Side-chain swaps in a minibinder against a RelE/ParE family toxin

The target is a bacterial RelE/ParE family toxin from a type II toxin-antitoxin system: MTRKVVATPLFARRLQEFLDDYAELGAVRFVERLHTAYREMLANITRFEEIAPARRRTVAGKEITVREYVLNAGARDFLVLYWEPPDPQEPILLLNIRIGGQNRFRWKTENKHAGE

The starting minibinder has 63 residues: ELYEIEPGFPMKDENGDKMEALFIMRDLEKKDIYRFQAKYKDGSLYKVIYDEDTKELKKIKLA

Folding the sequences together gives this model.
Amino acid sequence: MTRKVVATPLFARRLQEFLDDYAELGAVRFVERLHTAYREMLANITRFEEIAPARRRTVAGKEITVREYVLNAGARDFLVLYWEPPDPQEPILLLNIRIGGQNRFRWKTENKHAGE
Amino acid sequence: ELYEIEPGFPMKDENGDKMEALFIMRDLEKKDIYRFQAKYKDGSLYKVIYDEDTKELKKIKLA
């Protein structure tokens, strides 16, 4: 029994925009890598509880705990924000996807902003 | 409105040709509409919108 995953309109729209952009560039191999990474993400977040690091977000004036998954598509990382409800019978909700800042040295970010 | 976005799988197109349907998106309130990218063995890529109720198919070559 595999936990269901659903997505918000924001997630679906942004993913489609990325797919459209890369198709326009003729980047078929990148679309393939993104597809492989997406399949792996779904397998990971449905099979293992709390696999991605938690992050606090303000939604409608309320701070909630969500998770941020790094979707590694080779030359480009994406950041997927999702909510894993405590009740495992509830679907995982994909909230957002955006371009990751993978060109930054992790060493610098670890040094200054890890505690904020 | 929530969406299902399945990673996809190999299948056959409307002419019986093999393809891979990728990122199969479906609005859960409009369950007959499927949106996906079809990738063929020769490397070509199409955007597909398929209405399972009306059998209408729109296919646009992307690459």
């Amino acid at each position: 029994m595999t936990r269901k995953v659903v997505a918000t309109p924001l997630f679906a729209r942004r993913l489609q925009e990325f797919l459209d952009d890369y198709a326009e560039l003729g980047a078929v191999r990148f679309v393939e890598r993104l597809h492989t990474a997406y399949r792996e993400m779904l397998a990971n977040i449905t099979r293992f509880e709390e696999i991605a690091p938690a992050r606090r977000r303000t939604v409608a004036g309320k701070e909630i705990t969500v998770r941020e998954y790094v979707l590694n598509a080779g030359a480009r990382d994406f950041l997927v924000l999702y909510w894993e409800p405590p009740d495992p019978q509830e679907p995982i909700l994909l909230l957002n996807i955006r371009i990751g800042g993978q060109n930054r040295f992790r060493w610098k970010t670890e040094n200054k902003h890890a505690g904020e | 409105e929530l969406y299902e976005i399945e990673p996809g799988f190999p299948m056959k197109d409307e002419n019986g040709d093999k393809m891979e349907a990728l990122f199969i998106m479906r609005d859960l309130e409009k369950k007959d509409i499927y949106r996906f990218q079809a990738k063929y063995k020769d490397g070509s890529l199409y955007k597909v919108i398929y209405d399972e109720d009306t059998k209408e198919l729109k296919k646009i070559k992307l690459a």

The site combines a strand of the target, Val5 to Ala7, with a helical face where Leu15, Leu19, Leu34, His35 and Tyr38 are bordered by charged residues. Binder Tyr3 makes a backbone hydrogen bond to target Ala7, while binder Ile5 and Phe23 lie against the helices. Binder Lys39 and Lys47 form salt bridges with target Glu32 and Asp20, respectively. All structures and outcomes here are computed, with no experiment behind them. Each mutant is built on the best design so far, the reference, and compared with it.

Now, when it comes to I5V with F23L, predicted binding gets far worse. In the reference, Ile5 reaches from the binder's first strand to target Ala7, Phe11, Ala12, Leu15 and Tyr38, and Phe23 extends from a loop onto the helical face. The mutant cannot be placed reliably. Both swaps stay hydrophobic but remove volume, so underfilling is a plausible cause.

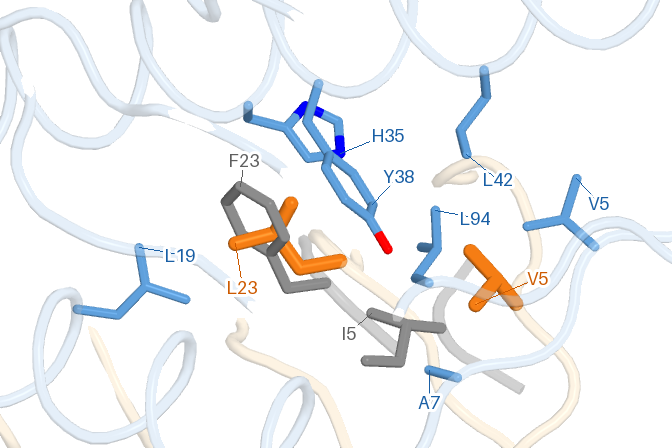
I5V and F23L near target Ala7, Leu19 and Tyr38, with old side chains gray, new ones orange and target residues blue. Here and below, any dashes link polar atoms that lie close in one sampled model; only those that persist from model to model count as bonds in the text.

The pair Y3L and F23M underperforms the reference by a wide predicted margin. Binder Tyr3 normally rests against target Pro9 and Ala12, and Phe23 against target Leu15, Leu19, Leu34, His35 and Tyr38. With both rings gone, no convincing complex emerges. Leucine could still make the backbone bond to Ala7, so I suspect lost side-chain packing.

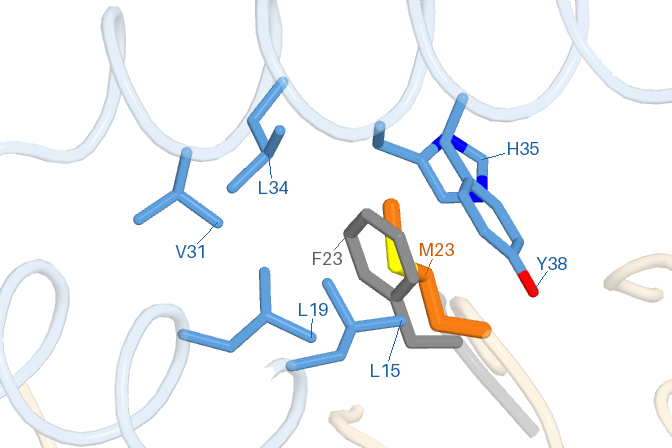
F23M among target Leu15, Leu19, Leu34, His35 and Tyr38.

So, the I5R, E20Q and L22E mutant versus the reference: it is predicted to bind far more weakly. Binder Leu22 leans on target His35, which binder Glu20 only grazes. The mutant's position is uncertain, but burying arginine in the largely nonpolar surroundings of Ile5 looks costly, and glutamate at 22 may add to the damage.

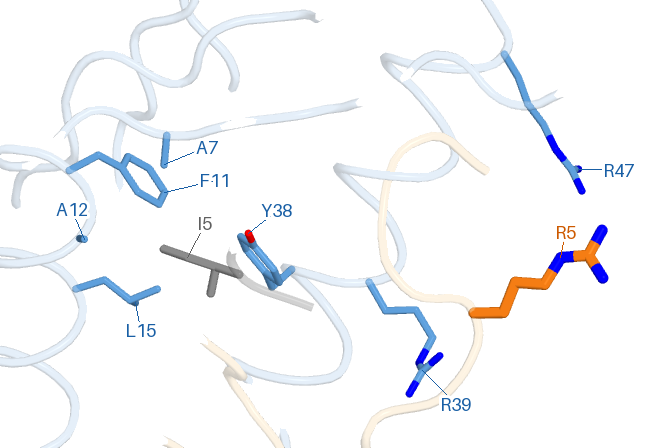
I5R overlaid on the reference pose, near target Phe11, Leu15 and Tyr38.

With E20R and F23V, modelled binding gets far worse. No dependable arrangement remains to inspect. Valine probably cannot span the patch that binder Phe23 covers between target Leu19 and Tyr38, although the charge reversal at binder position 20, near target His35, could also matter.

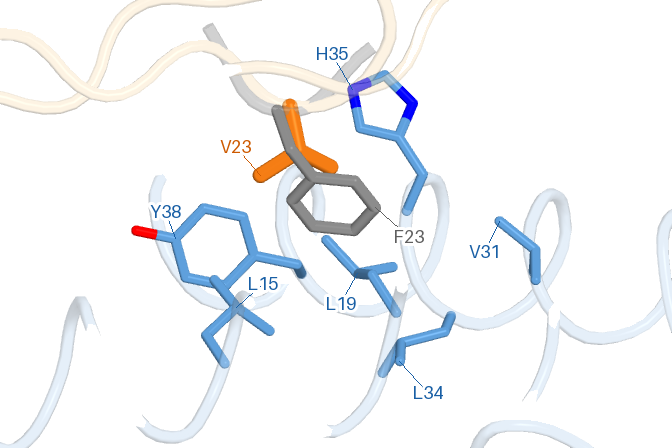
F23V facing target Leu19, Leu34, His35 and Tyr38.

E4R with F23I falls far short of the reference in the prediction. Binder Glu4 has no lasting contact with the target, so suspicion falls on position 23, though the mutant gives no trustworthy complex to check. Isoleucine is very hydrophobic, but its branched shape may be a poor substitute for a flat ring beside target His35 and Tyr38.

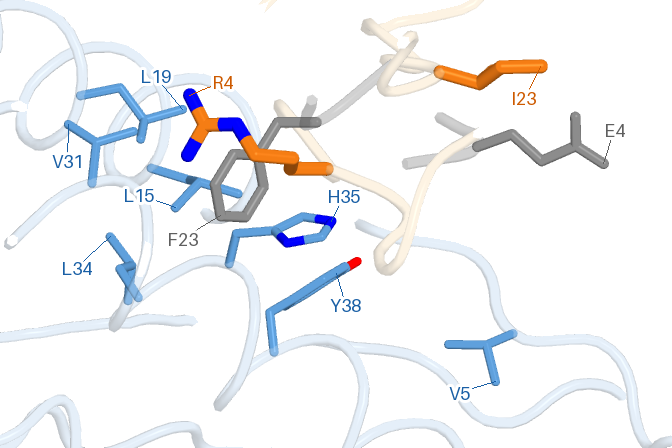
F23I and E4R overlaid on the reference pose, with target Val5, His35 and Tyr38.

The L2S and K39R mutant is predicted to bind more weakly than the reference. Binder Arg39 keeps the lysine's salt bridge to target Glu32 and its contact with Val28. Binder Ser2, however, only skims target Val6 through Pro9, where leucine sits against Val6. Binder Ile5 also shifts, gaining target Val5 and Leu42 while leaving Phe11 and Ala12. Lost hydrophobic cover on Val6 is the simplest reading.

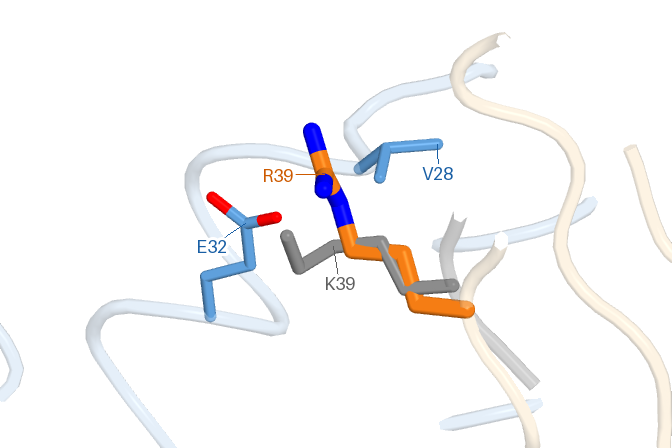
K39R beside target Val28 and Glu32.

When it comes to Y3E, P7D and L22Y, predicted binding drops sharply. Binder Pro7 sits in a loop against target Tyr38, Arg39 and Leu42, its backbone hydrogen-bonded to His35. The mutant finds no clear seat on the target. Acids replace the packing rings at 3 and 7, and a larger residue at 22 may crowd His35; any of these could be responsible.

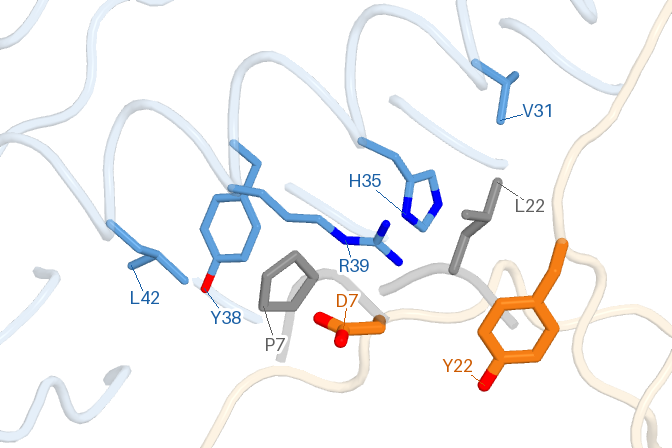
P7D and L22Y around target His35, Tyr38, Arg39 and Leu42.

G8P with K47R outperforms the reference in the prediction, and both swaps carry forward. Binder Pro8 lies against target Arg39, replacing glycine's backbone hydrogen bond, and may stiffen the loop. Binder Arg47, on the sixth strand, keeps the salt bridge to target Asp20, and its broader side chain also meets Gln16. The first strand adjusts too: binder Glu4 pairs with target Lys4, and Ile5 gains packing and a backbone bond with target Val5 while releasing Ala7 and Phe11. Neither swap can claim the gain alone.

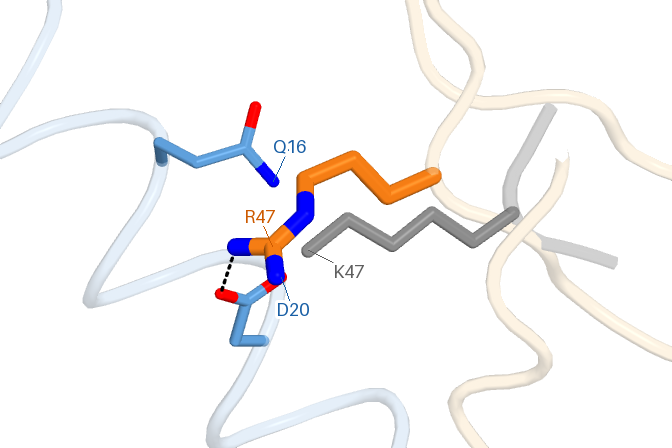
K47R beside target Gln16 and Asp20.

So, M25Y and Q37S versus this new reference: the mutant is expected to bind far more weakly. Binder Met25, on the fourth strand, contacts target Phe11 and Ala12, while Gln37 on the fifth brushes target Leu19, Ala23 and Val31. The mutant's placement is unresolved. A rigid tyrosine may not fit where methionine can bend.

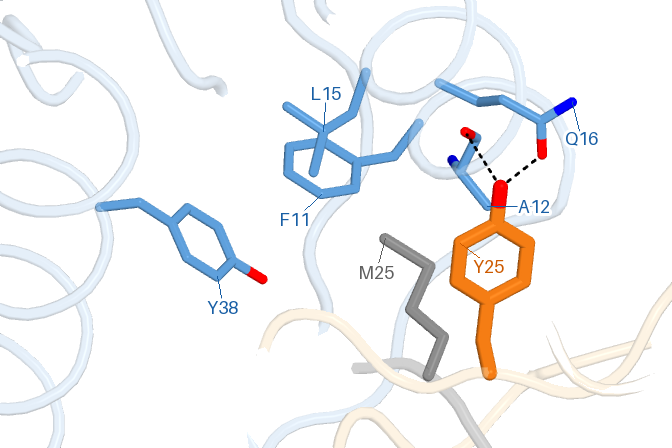
M25Y near target Phe11, Ala12 and Leu15.

For L2A with L22V, computed binding gets far worse. These swaps shorten the binder leucines that cover target Val6 and His35, and no well-defined complex results. Together with the earlier serine mutant, this suggests that position 2 needs leucine's reach, though it is not changed alone in either.

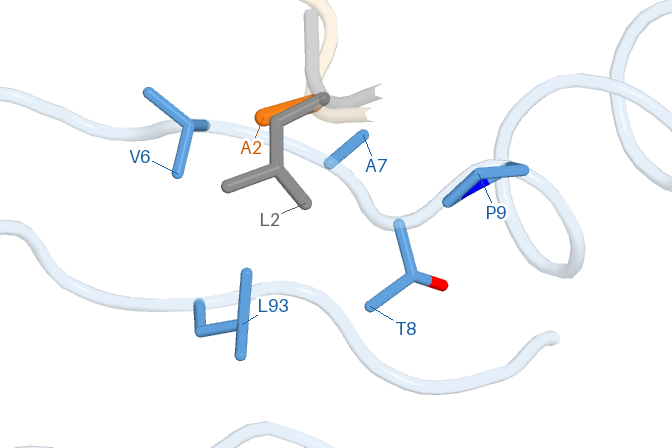
L2A near target Val6, Thr8 and Leu93.

Y3F with P10I comes out ahead in predicted binding and becomes the reference. Binder Phe3 keeps the backbone bond to target Ala7 and the contact with Ala12, so the hydroxyl appears dispensable. Position 10, on the binder's second strand, makes no persistent target contact as either residue. The contacts do not explain this gain.

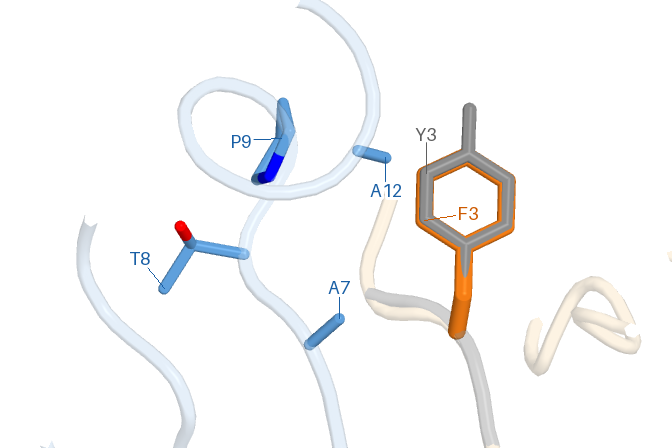
Y3F beside target Ala7, Pro9 and Ala12.

The F3L and E4D mutant is predicted to bind far more weakly than the reference. Binder Phe3 lies on target Ala12, and Glu4 now only brushes target Lys4 to Val6. With both shortened, the binding geometry becomes uncertain. As with Y3L, I infer that a ring helps seat this strand, but the aspartate could share the blame.

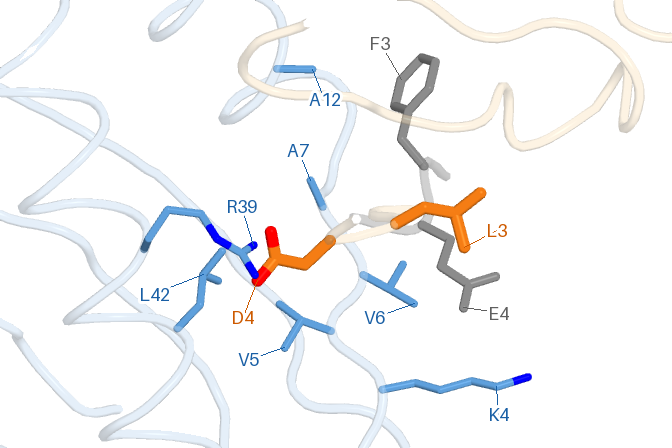
F3L and E4D overlaid on the reference pose, with target Lys4, Ala7 and Ala12.

Now, with I5F and L22T, predicted binding gets far worse. By this point binder Ile5 nestles among target Val5, Leu42 and Leu94. The mutant yields no credible complex. Phenylalanine may overfill a space that valine underfills, while threonine offers target His35 less nonpolar surface than leucine does.

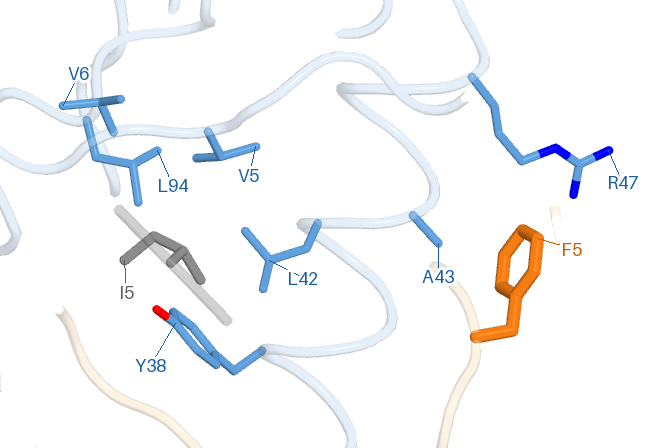
I5F overlaid on the reference pose, among target Val5, Tyr38, Leu42 and Leu94.

The combination of E4D and F23K badly underperforms the reference in the calculation. Its contacts cannot be assigned with confidence. Lysine brings a charge to where the binder's ring meets target Leu19, Leu34, His35 and Tyr38, which probably costs more than shortening the lightly engaged binder Glu4.

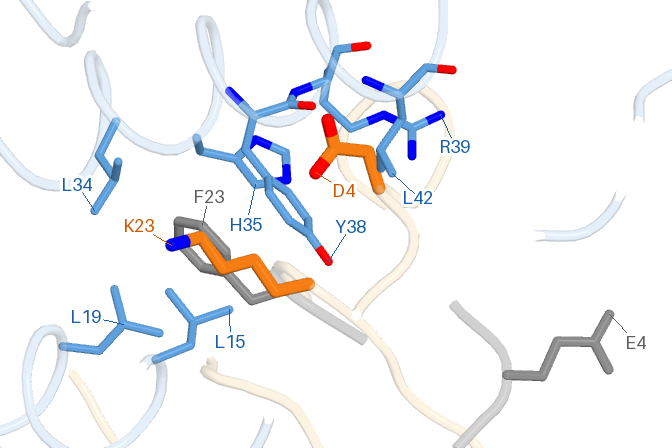
F23K and E4D overlaid on the reference pose, with target Leu19, Leu34 and Tyr38.

So, P8W, F23M and Q37F versus the reference: modelled binding is far weaker. Here the contacts can be read. Binder Met23 reaches the same patch as phenylalanine, Trp8 keeps target His35 but loses Arg39, and Phe37 settles on target Gln16 and Leu19. Meanwhile binder Leu45 comes away from target Ala23 and Val28. The added bulk may tilt the binder, and methionine may touch the patch without filling it as a ring does.

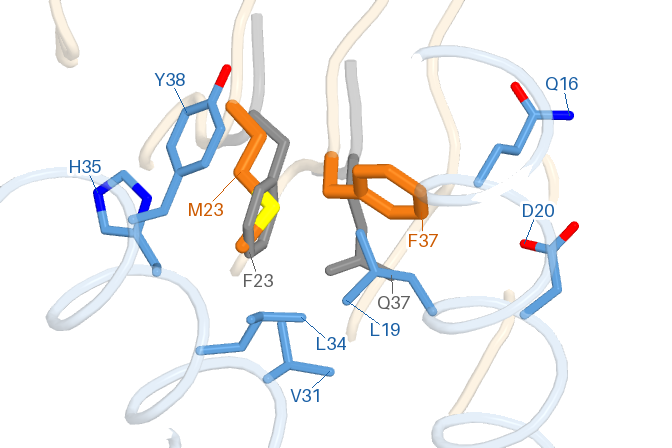
F23M and Q37F near target Gln16, Leu19, His35 and Tyr38.

When it comes to F3Y, M25L and Q37L, predicted binding gets better, and this mutant takes over as the reference. The restored binder Tyr3 makes the same contacts as phenylalanine. Binder Leu25 keeps target Ala12 but leaves Phe11, Leu37 just grazes target Val31, and Ile5 regains target Ala7. The leucines may help the sheet settle against the helices, but these small changes single out no swap.

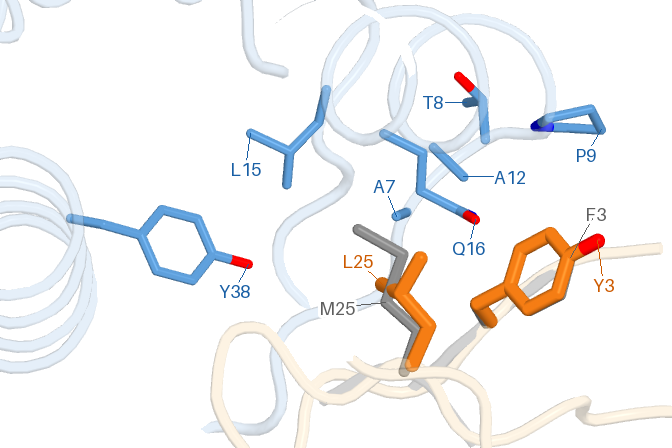
F3Y and M25L near target Ala7, Ala12 and Leu15.

E1M with Y46W roughly matches the reference in the prediction and is not kept. The binder's first residue only skims target Pro9 either way, and neither ring at binder position 46 engages the target steadily. Binder Ile5 loses its packing against target Tyr38 at no evident cost.

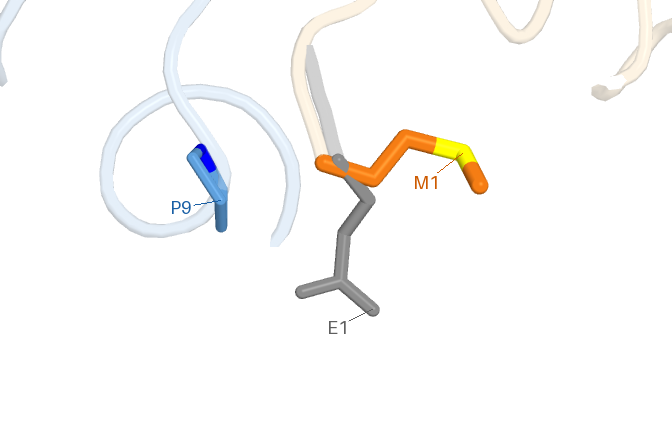
E1M beside target Pro9.

The E1M, F9K and R35I mutant is predicted to bind about as well as the reference, which stays in place. Binder positions 1 and 35 keep their glancing contacts with target Pro9 and Gln16, and position 9 remains out of steady contact. Such large chemical changes presumably pass because these side chains contribute little to the interface.

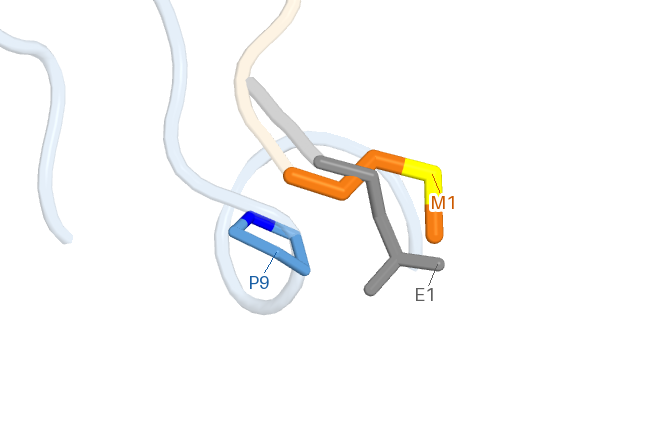
The E1M swap, with target Pro9 drawn.

The best design therefore carries G8P, P10I, M25L, Q37L and K47R. It is predicted to bind far better than the start, and its interface is modelled with confidence.

Its sequence is: ELYEIEPPFIMKDENGDKMEALFILRDLEKKDIYRFLAKYKDGSLYRVIYDEDTKELKKIKLA

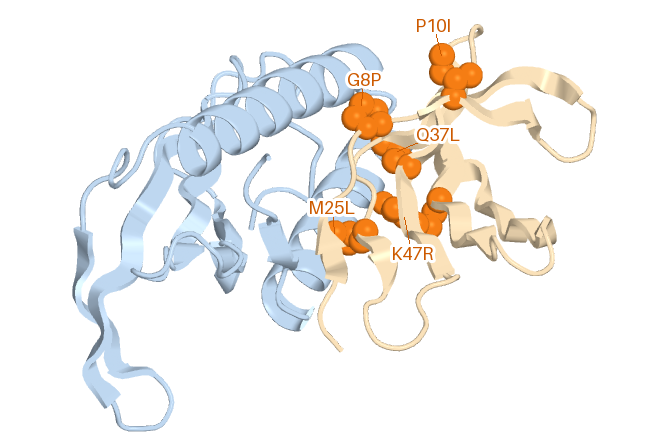
The whole final complex, with the target pale blue, the binder pale orange and side chains that differ from the start as orange spheres.

The swaps all come in groups, so preferences at single positions are inferences. The predictions favor a binder strand that pairs with the target backbone at Val5 and Ala7, with leucine at binder position 2, tyrosine or phenylalanine at 3, and isoleucine at 5. On the helical face they favor binder Phe23 in the hydrophobic patch and Leu22 against target His35. Every mutant that replaces binder Ile5, Leu22 or Phe23 fares far worse.

Around that core, they favor prolines at binder positions 7 and 8, moderate aliphatic side chains at 25, 37 and 45, and positive charges at 39 and 47 facing target Glu32 and Asp20. Binder positions 1, 9, 35 and 46 look tolerant. The things to avoid, by these predictions, are charge in the hydrophobic core, shortened leucines at 2 and 22, loss of the rings at 3 and 23, and bulky aromatics at 5, 8, 25 or 37.